Substitutions in a minibinder against a Nocardioides response regulator

The starting design was a helical minibinder of 80 residues, which sat with its fourth and fifth helices against a two-component system response regulator from Nocardioides.

Target sequence: MRAPVLLVGYDAAGVRRTRDDFISGGLTNPVLACEDGHEAVAYVLGRAPYAERADHPLPVVLVTALRLPLGSAEEVLRVLRADAGLRRLPVVVTGGDPGDEEIAALHRHGATYLSGHVAARALLDVVRGLNLPWALERPESEG

Starting design: NDEDLKFLLGLLSEEEKEALKEFLASSSKEVVEELLRIAKEFREENGGDGSFDDFSNYLSQNSDKLELKEFFFKLIVKRA

A model of the two together, with the target as the first chain:
Amino acid sequence: MRAPVLLVGYDAAGVRRTRDDFISGGLTNPVLACEDGHEAVAYVLGRAPYAERADHPLPVVLVTALRLPLGSAEEVLRVLRADAGLRRLPVVVTGGDPGDEEIAALHRHGATYLSGHVAARALLDVVRGLNLPWALERPESEG
Amino acid sequence: NDEDLKFLLGLLSEEEKEALKEFLASSSKEVVEELLRIAKEFREENGGDGSFDDFSNYLSQNSDKLELKEFFFKLIVKRA
Repeated sequence: MRAPVLLVGYDAAGVRRTRDDFISGGLTNPVLACEDGHEAVAYVLGRAPYAERADHPLPVVLVTALRLPLGSAEEVLRVLRADAGLRRLPVVVTGGDPGDEEIAALHRHGATYLSGHVAARALLDVVRGLNLPWALERPESEG
Repeated sequence: NDEDLKFLLGLLSEEEKEALKEFLASSSKEVVEELLRIAKEFREENGGDGSFDDFSNYLSQNSDKLELKEFFFKLIVKRA
């Protein structure tokens, strides 16, 4: 499996919209989803049930809502930035209407914050702007 | 029951043990029972052994109690 974009704290409709926008934009990276910060941390650290990297590759970018049902974007960032293998993982934080201190904290953890309600188009623009090693492919089907 | 709690305490630092005791003192019976059930299951599957990381991941995958998941996630964050 190609390196995915990992969405954290998005509902099923938001995940589907993101996948559709990637198709429209010619990006074929898988779009995976975690409900909350705990699941996201388990995935990226390769803890069970995500221990098999062939089935759960490290994401090329993690995109998380600012406010999560469990945990927060800042807490996820603290875990990622403390791990030597994950310290440079690109992180985009979206939504949530943060104050200046919250945004400053995200920047101190090396994350990009996108203001407003992030539509999948805005996410696509950020992903393309990061100049990551994306390959344009046309898979035979999409979920 | 007492063995399950001792097992959990054995995975934790002294500061974390205090945090767990405070959490349990303020938790509903259902939350406490769920934690002990998860601890028992994990102990049995791992022969009475295991790490904090393995336990926390097991709990995340095997409990629907948000309070438990949140407590252990906060410990993961603090350890980071």

On binder helix 4, D53 formed a salt bridge with target R47, while S60 and Q61 lay against target H38 and P49, respectively. On helix 5, F73 rested among target G37, H38, V41, L70, G71 and E75. Binder L66, K69 and E70 gathered around target L70, K74 paired with target E75, and I76 met target H38. Binder V77 and the terminal A80 covered target V79, with V77 also reaching target E75.

Every structure and binding effect described here was computed by a predictive model, and none was measured. Each design was made from, and compared with, the best one so far, called the reference.

1. S56→Q with K78→T left predicted binding about the same. S56 had grazed target H38, and the longer glutamine grazed target R47 instead; position 78 had no lasting contact either way. Contacts of binder S60, K69 and F73 with target H38, L70 and G37, respectively, were lost at no evident net cost. The starting design remained the reference.

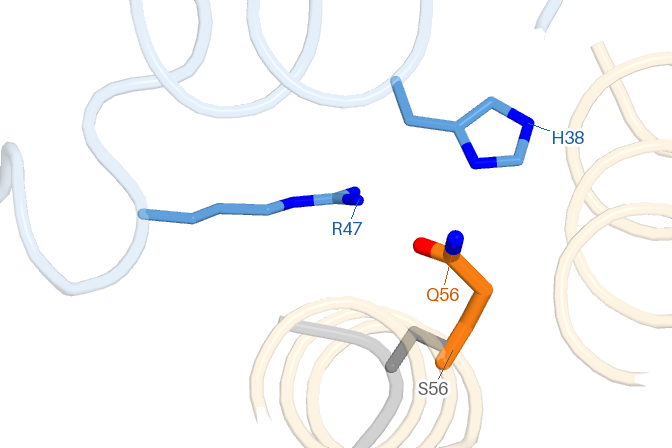
S56→Q beside target H38 and R47, with the old side chain in gray, the new one in orange and target residues in blue. Throughout, dashed lines are the polar contacts of just the one model drawn; the text goes by what most predictions agree on, which may be fewer bonds.

2. D54→E with N57→F was predicted to improve binding. On helix 4, N57 had only brushed the target, whereas phenylalanine settled against target E39, A42, P49 and Y50. E54 gained a light touch on target A48, and binder K74 lost its salt bridge. An aromatic ring covering a largely nonpolar patch seemed the likelier source of the gain, although neither substitution was tested alone. This design became the reference.

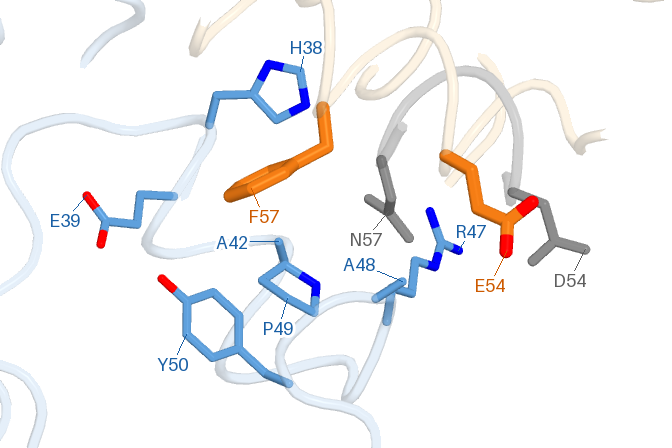
N57→F and D54→E with target H38, E39, A42 and R47 to Y50.

3. With S26→K and S60→M, the modelled interface deteriorated sharply. S26, on helix 2, had made no regular contact, while S60 had sat against target H38. Methionine may have been too large for that spot, but the binder could not be placed reliably and the two effects could not be separated.

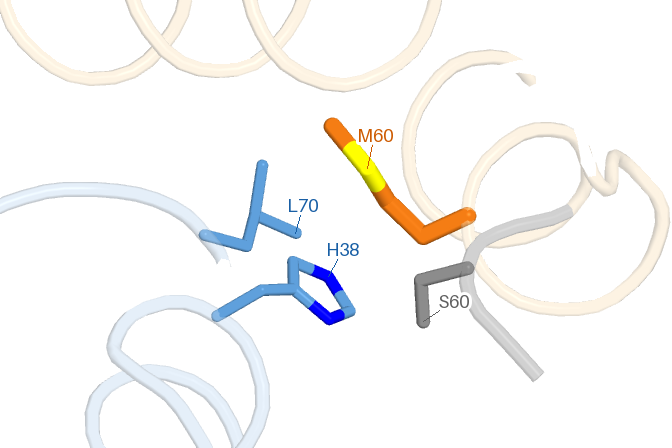
S60→M near target H38 and L70.

4. E54→N alone was predicted to impair binding greatly. Glutamate had skimmed target A48; asparagine skimmed both A48 and R47, and binder S56 gained a hydrogen bond to target H38. These contacts did not explain the loss. One possibility was that a negative charge near the target's arginine helped even without a direct salt bridge.

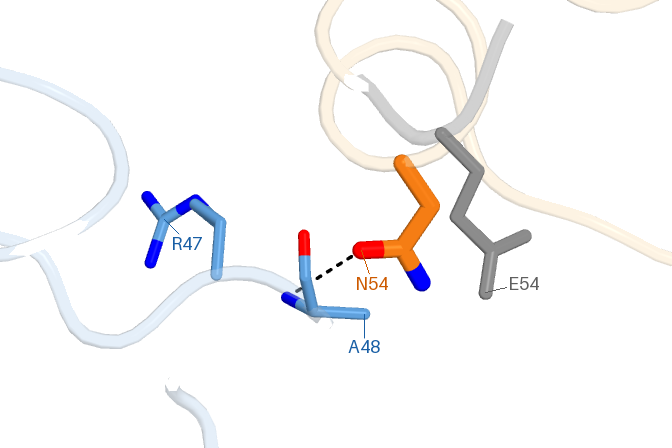
E54→N next to target R47 and A48.

5. A80→G made the modelled interface deteriorate. The binder's last residue had leaned on target V79, and glycine lost that contact. The alanine methyl group probably supplied useful nonpolar cover, for which a closer fit of binder E54 to target A48 did not compensate.

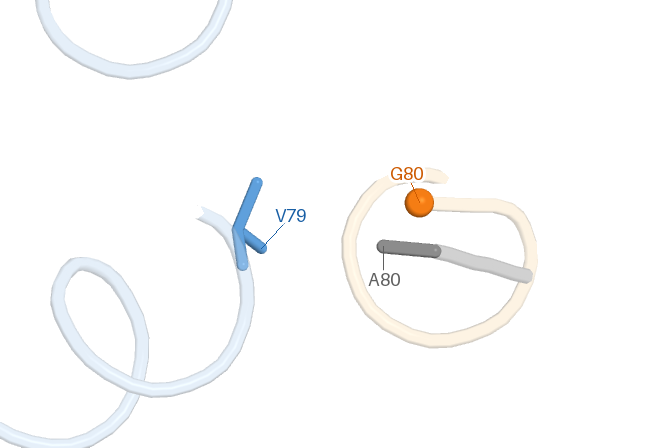
A80→G beside target V79.

6. The modelled interface improved with N1→S and S56→A. Position 1 held no persistent contact, and position 56 touched target H38 only lightly before and after, so the contacts offered no explanation. Alanine favors helices more than serine does and may have steadied helix 4, though its share was not isolated. Both substitutions entered the reference.

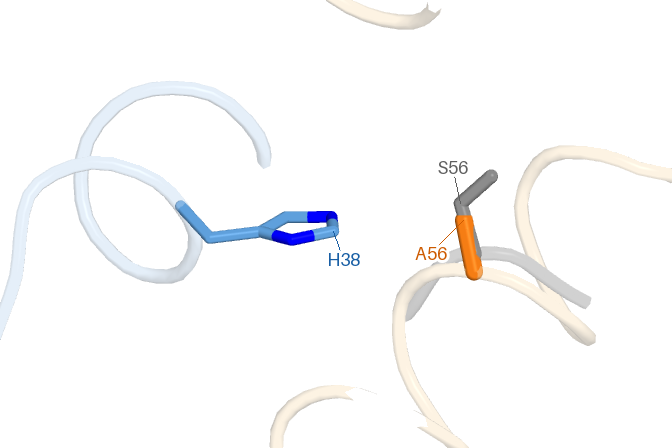
S56→A beside target H38.

7. F57→P was predicted to impair binding severely. The ring had covered target E39, A42, P49 and Y50, and with proline no dependable complex emerged. Proline offers far less surface and lacks the backbone hydrogen that a helix needs, so it probably cost the packing and distorted helix 4 as well.

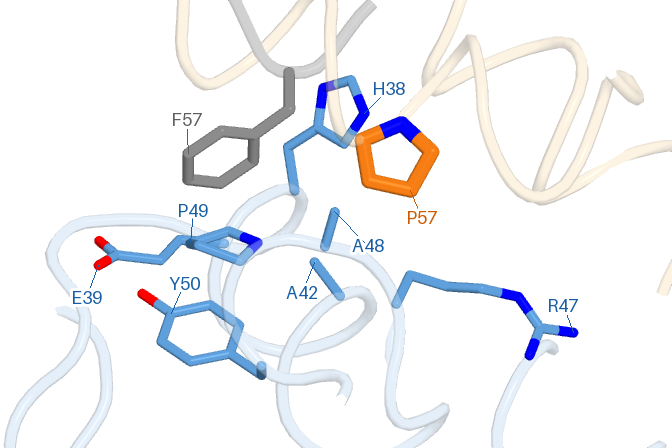
F57→P with target H38, E39, A42 and R47 to Y50.

8. E70→S with F73→M caused a large deterioration of the modelled interface. Binder E70 had lain against target L70, and F73 against target G37, H38, V41, G71 and E75; the new contacts were uncertain. A flat ring can lie close to the backbone exposed at glycines, a fit that flexible methionine may not have matched. Shortening residue 70 could also have contributed.

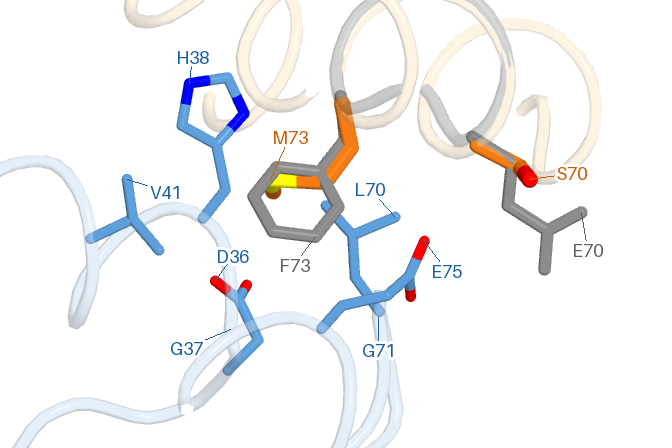
F73→M and E70→S, overlaid on the reference pose, with target residues including G37, H38, V41, L70, G71 and E75.

9. Together, D53→Q and E54→L were predicted to impair binding heavily, leaving the binder's position unresolved. D53 had paired with target R47, and E54 had brushed target A48. Removing two acidic side chains beside a positively charged target residue was a plausible cause, though their shares were unknown.

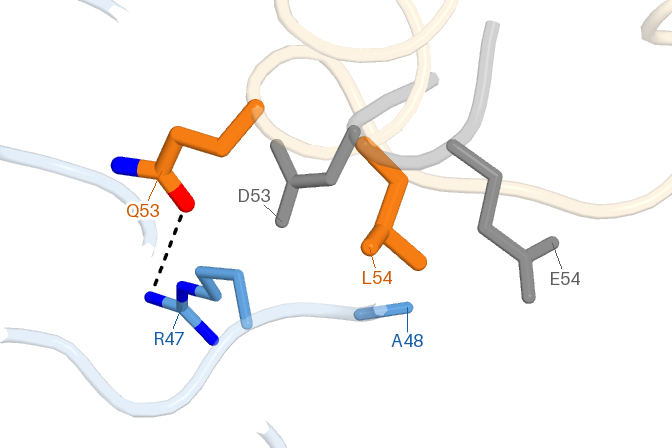
D53→Q and E54→L near target R47 and A48.

10. After K69→N, the modelled interface deteriorated markedly and had no trustworthy arrangement. The lysine on helix 5 had rested on target L70. Its long hydrocarbon stem can act as a nonpolar partner for leucine, a role that short, polar asparagine probably could not fill.

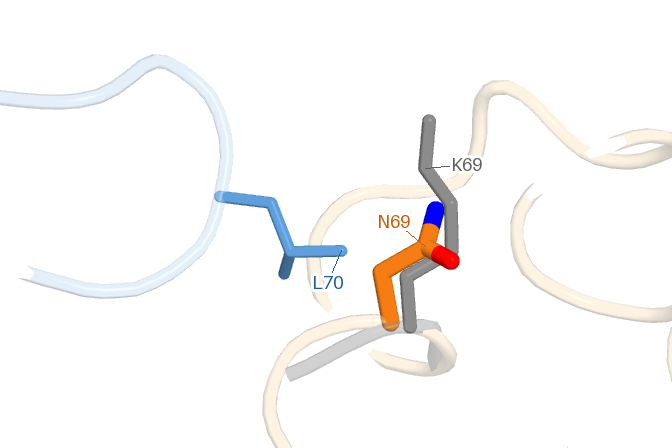
K69→N, overlaid on the reference pose, beside target L70.

11. Q61→F with A80→I was predicted to impair binding greatly. In the reference, Q61 had just reached target D36, and A80 had met target V79. No reliable new contacts could be read. A hydrophobic ring may have suited the acidic surroundings poorly, or branched isoleucine may have crowded the valine.

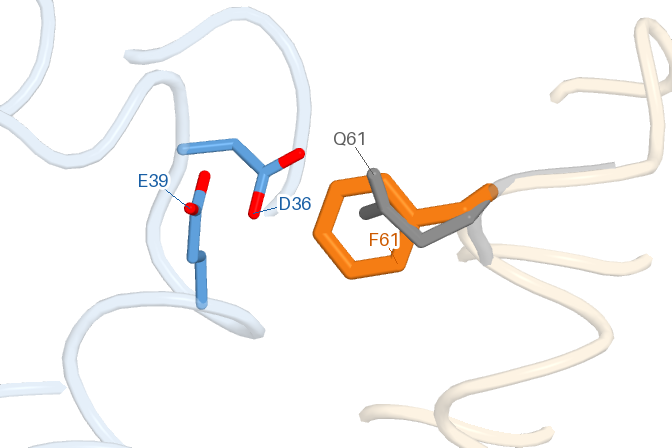
Q61→F, overlaid on the reference pose, near target D36 and E39.

12. D53→N alone made the modelled interface deteriorate drastically, with no convincing placement of the binder. Asparagine is close to aspartate in size but is neutral, so it could not preserve the salt bridge to target R47. This pointed to the charge at position 53 as the feature that mattered.

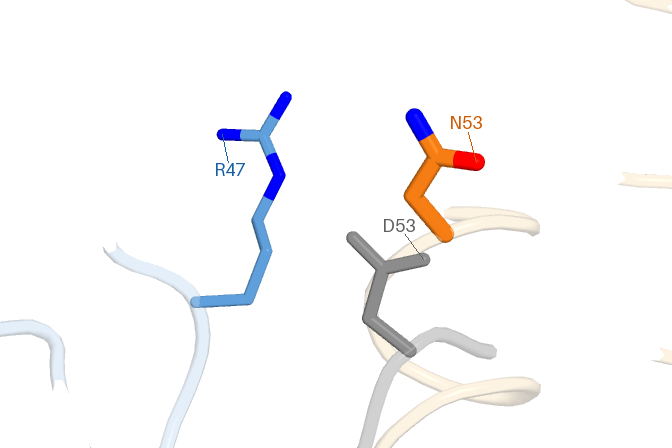
D53→N beside target R47.

13. D53→S with Q61→M was predicted to impair binding severely, and the geometry of the complex was left in doubt. Serine removed the charge that had paired with target R47, while methionine replaced a polar group at the edge of target D36. Given design 12, the lost charge could have been enough, so little could be concluded about methionine.

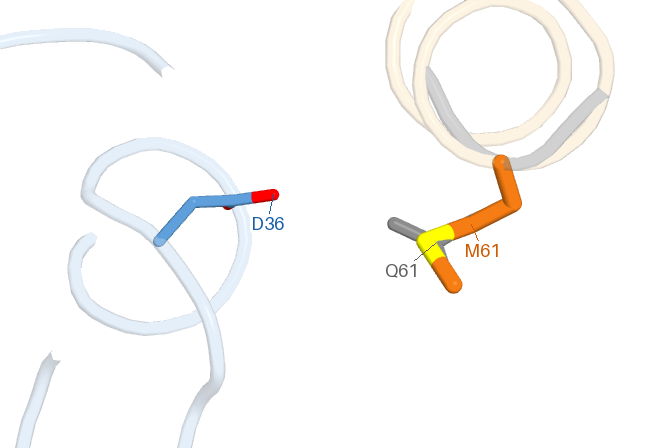
Q61→M, overlaid on the reference pose, near target D36.

14. The modelled interface deteriorated steeply with K74→H and I76→N, and no firm binding mode was found. In the reference, K74 had only skimmed target E75, and I76 target H38 and V41, which hardly accounted for so large a loss. Less positive charge near the glutamate, or a polar residue in a nonpolar position of helix 5, might have been responsible.

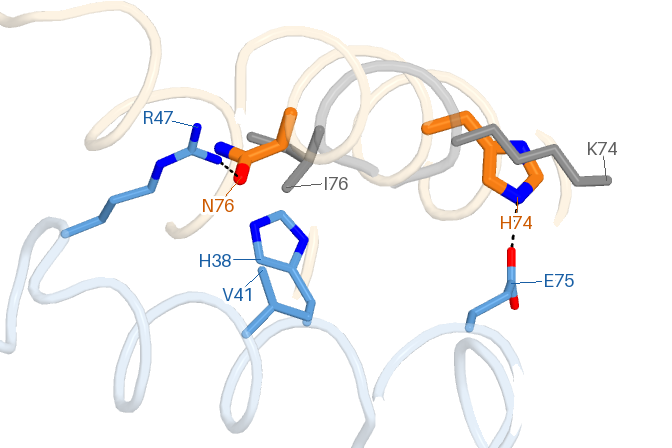
I76→N and K74→H with target H38, V41, R47 and E75.

15. L66→F with F73→P was predicted to impair binding profoundly. L66 had made glancing contact with target P69 and L70, whereas F73 had spanned the patch around target G37 and G71. The new design could not be positioned with confidence. Proline removed that ring and probably disrupted helix 5, although added bulk at position 66 could not be ruled out as a cause.

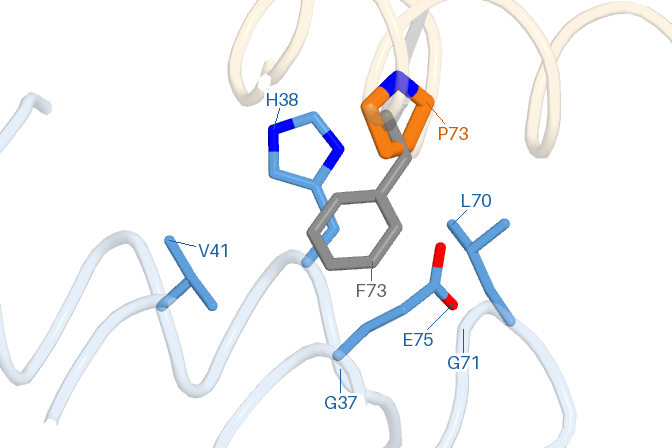
F73→P, overlaid on the reference pose, with target G37, H38, V41, L70, G71 and E75.

16. Q61→K was predicted to improve binding. Where glutamine had merely brushed target D36, lysine reached from helix 4 to form salt bridges with target E35 and E39. As the only substitution it could be credited with the gain, most likely because a long, positive side chain complemented this acidic patch. This design became the reference.

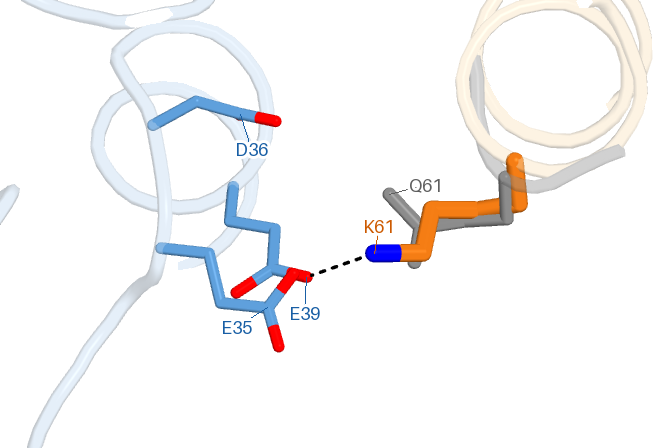
Q61→K with target E35, D36 and E39.

17. With D49→G, the modelled interface was essentially unchanged. Neither residue in this binder loop kept contact with the target, which suggested that this acidic group, unlike D53, was dispensable. The substitution was not carried forward.

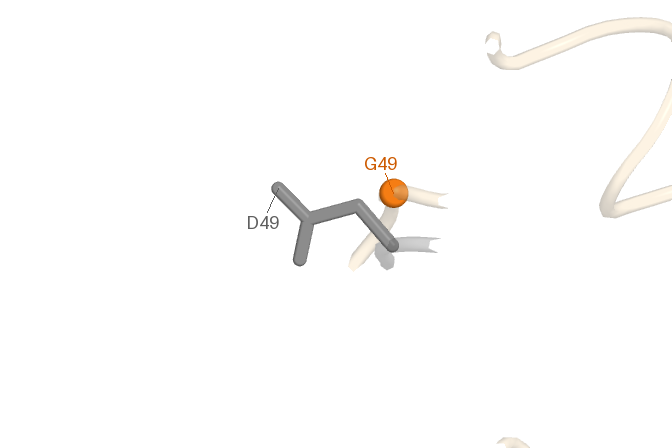
D49→G, with no target residue near enough to be drawn.

18. F57→W with K69→L was predicted to impair binding strongly and gave no well-defined complex. F57 had fitted against target E39, A42 and P49, and K69 against target L70. Tryptophan may have been too big for its patch, and leucine, though nonpolar, may have lacked the reach or charge of lysine. Either could have caused the loss.

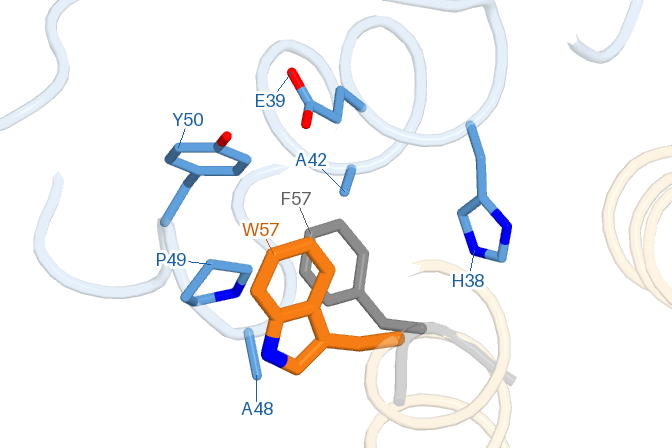
F57→W, overlaid on the reference pose, with target H38, E39, A42, A48, P49 and Y50.

Design 16 was the best overall. It carried N1→S, D54→E, S56→A, N57→F and Q61→K, and its interface was predicted with confidence and greatly improved over the start.

Final design: SDEDLKFLLGLLSEEEKEALKEFLASSSKEVVEELLRIAKEFREENGGDGSFDEFAFYLSKNSDKLELKEFFFKLIVKRA

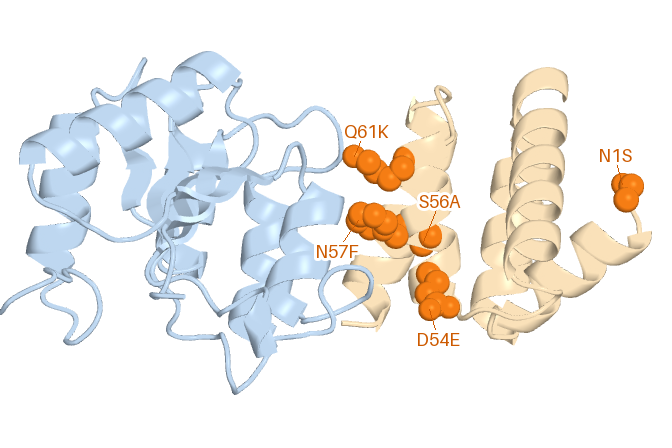
The final complex, with the target in pale blue, the binder in pale orange and side chains that differ from the start as orange spheres.

Against this target, the predictions favored an aromatic contact flanked by matched charges on binder helix 4: aspartate at 53 for target R47, phenylalanine at 57 over target E39, A42 and P49, and lysine at 61 for target E35 and E39. An acidic residue at 54 and small side chains at 56 and 60, beside target H38, completed that face. On helix 5 and the tail, they favored keeping phenylalanine at 73 against the target's G37 and G71 patch, the long K69 and E70 against target L70, and nonpolar V77 and A80 over target V79.

The predictions disfavored neutralizing binder position 53 or 54, shortening 69, trimming 80 to glycine and placing proline at 57. Designs that replaced F73, enlarged 57, 60 or 80, made 61 hydrophobic, or altered 74 and 76 also fared poorly, although that evidence came only from paired substitutions.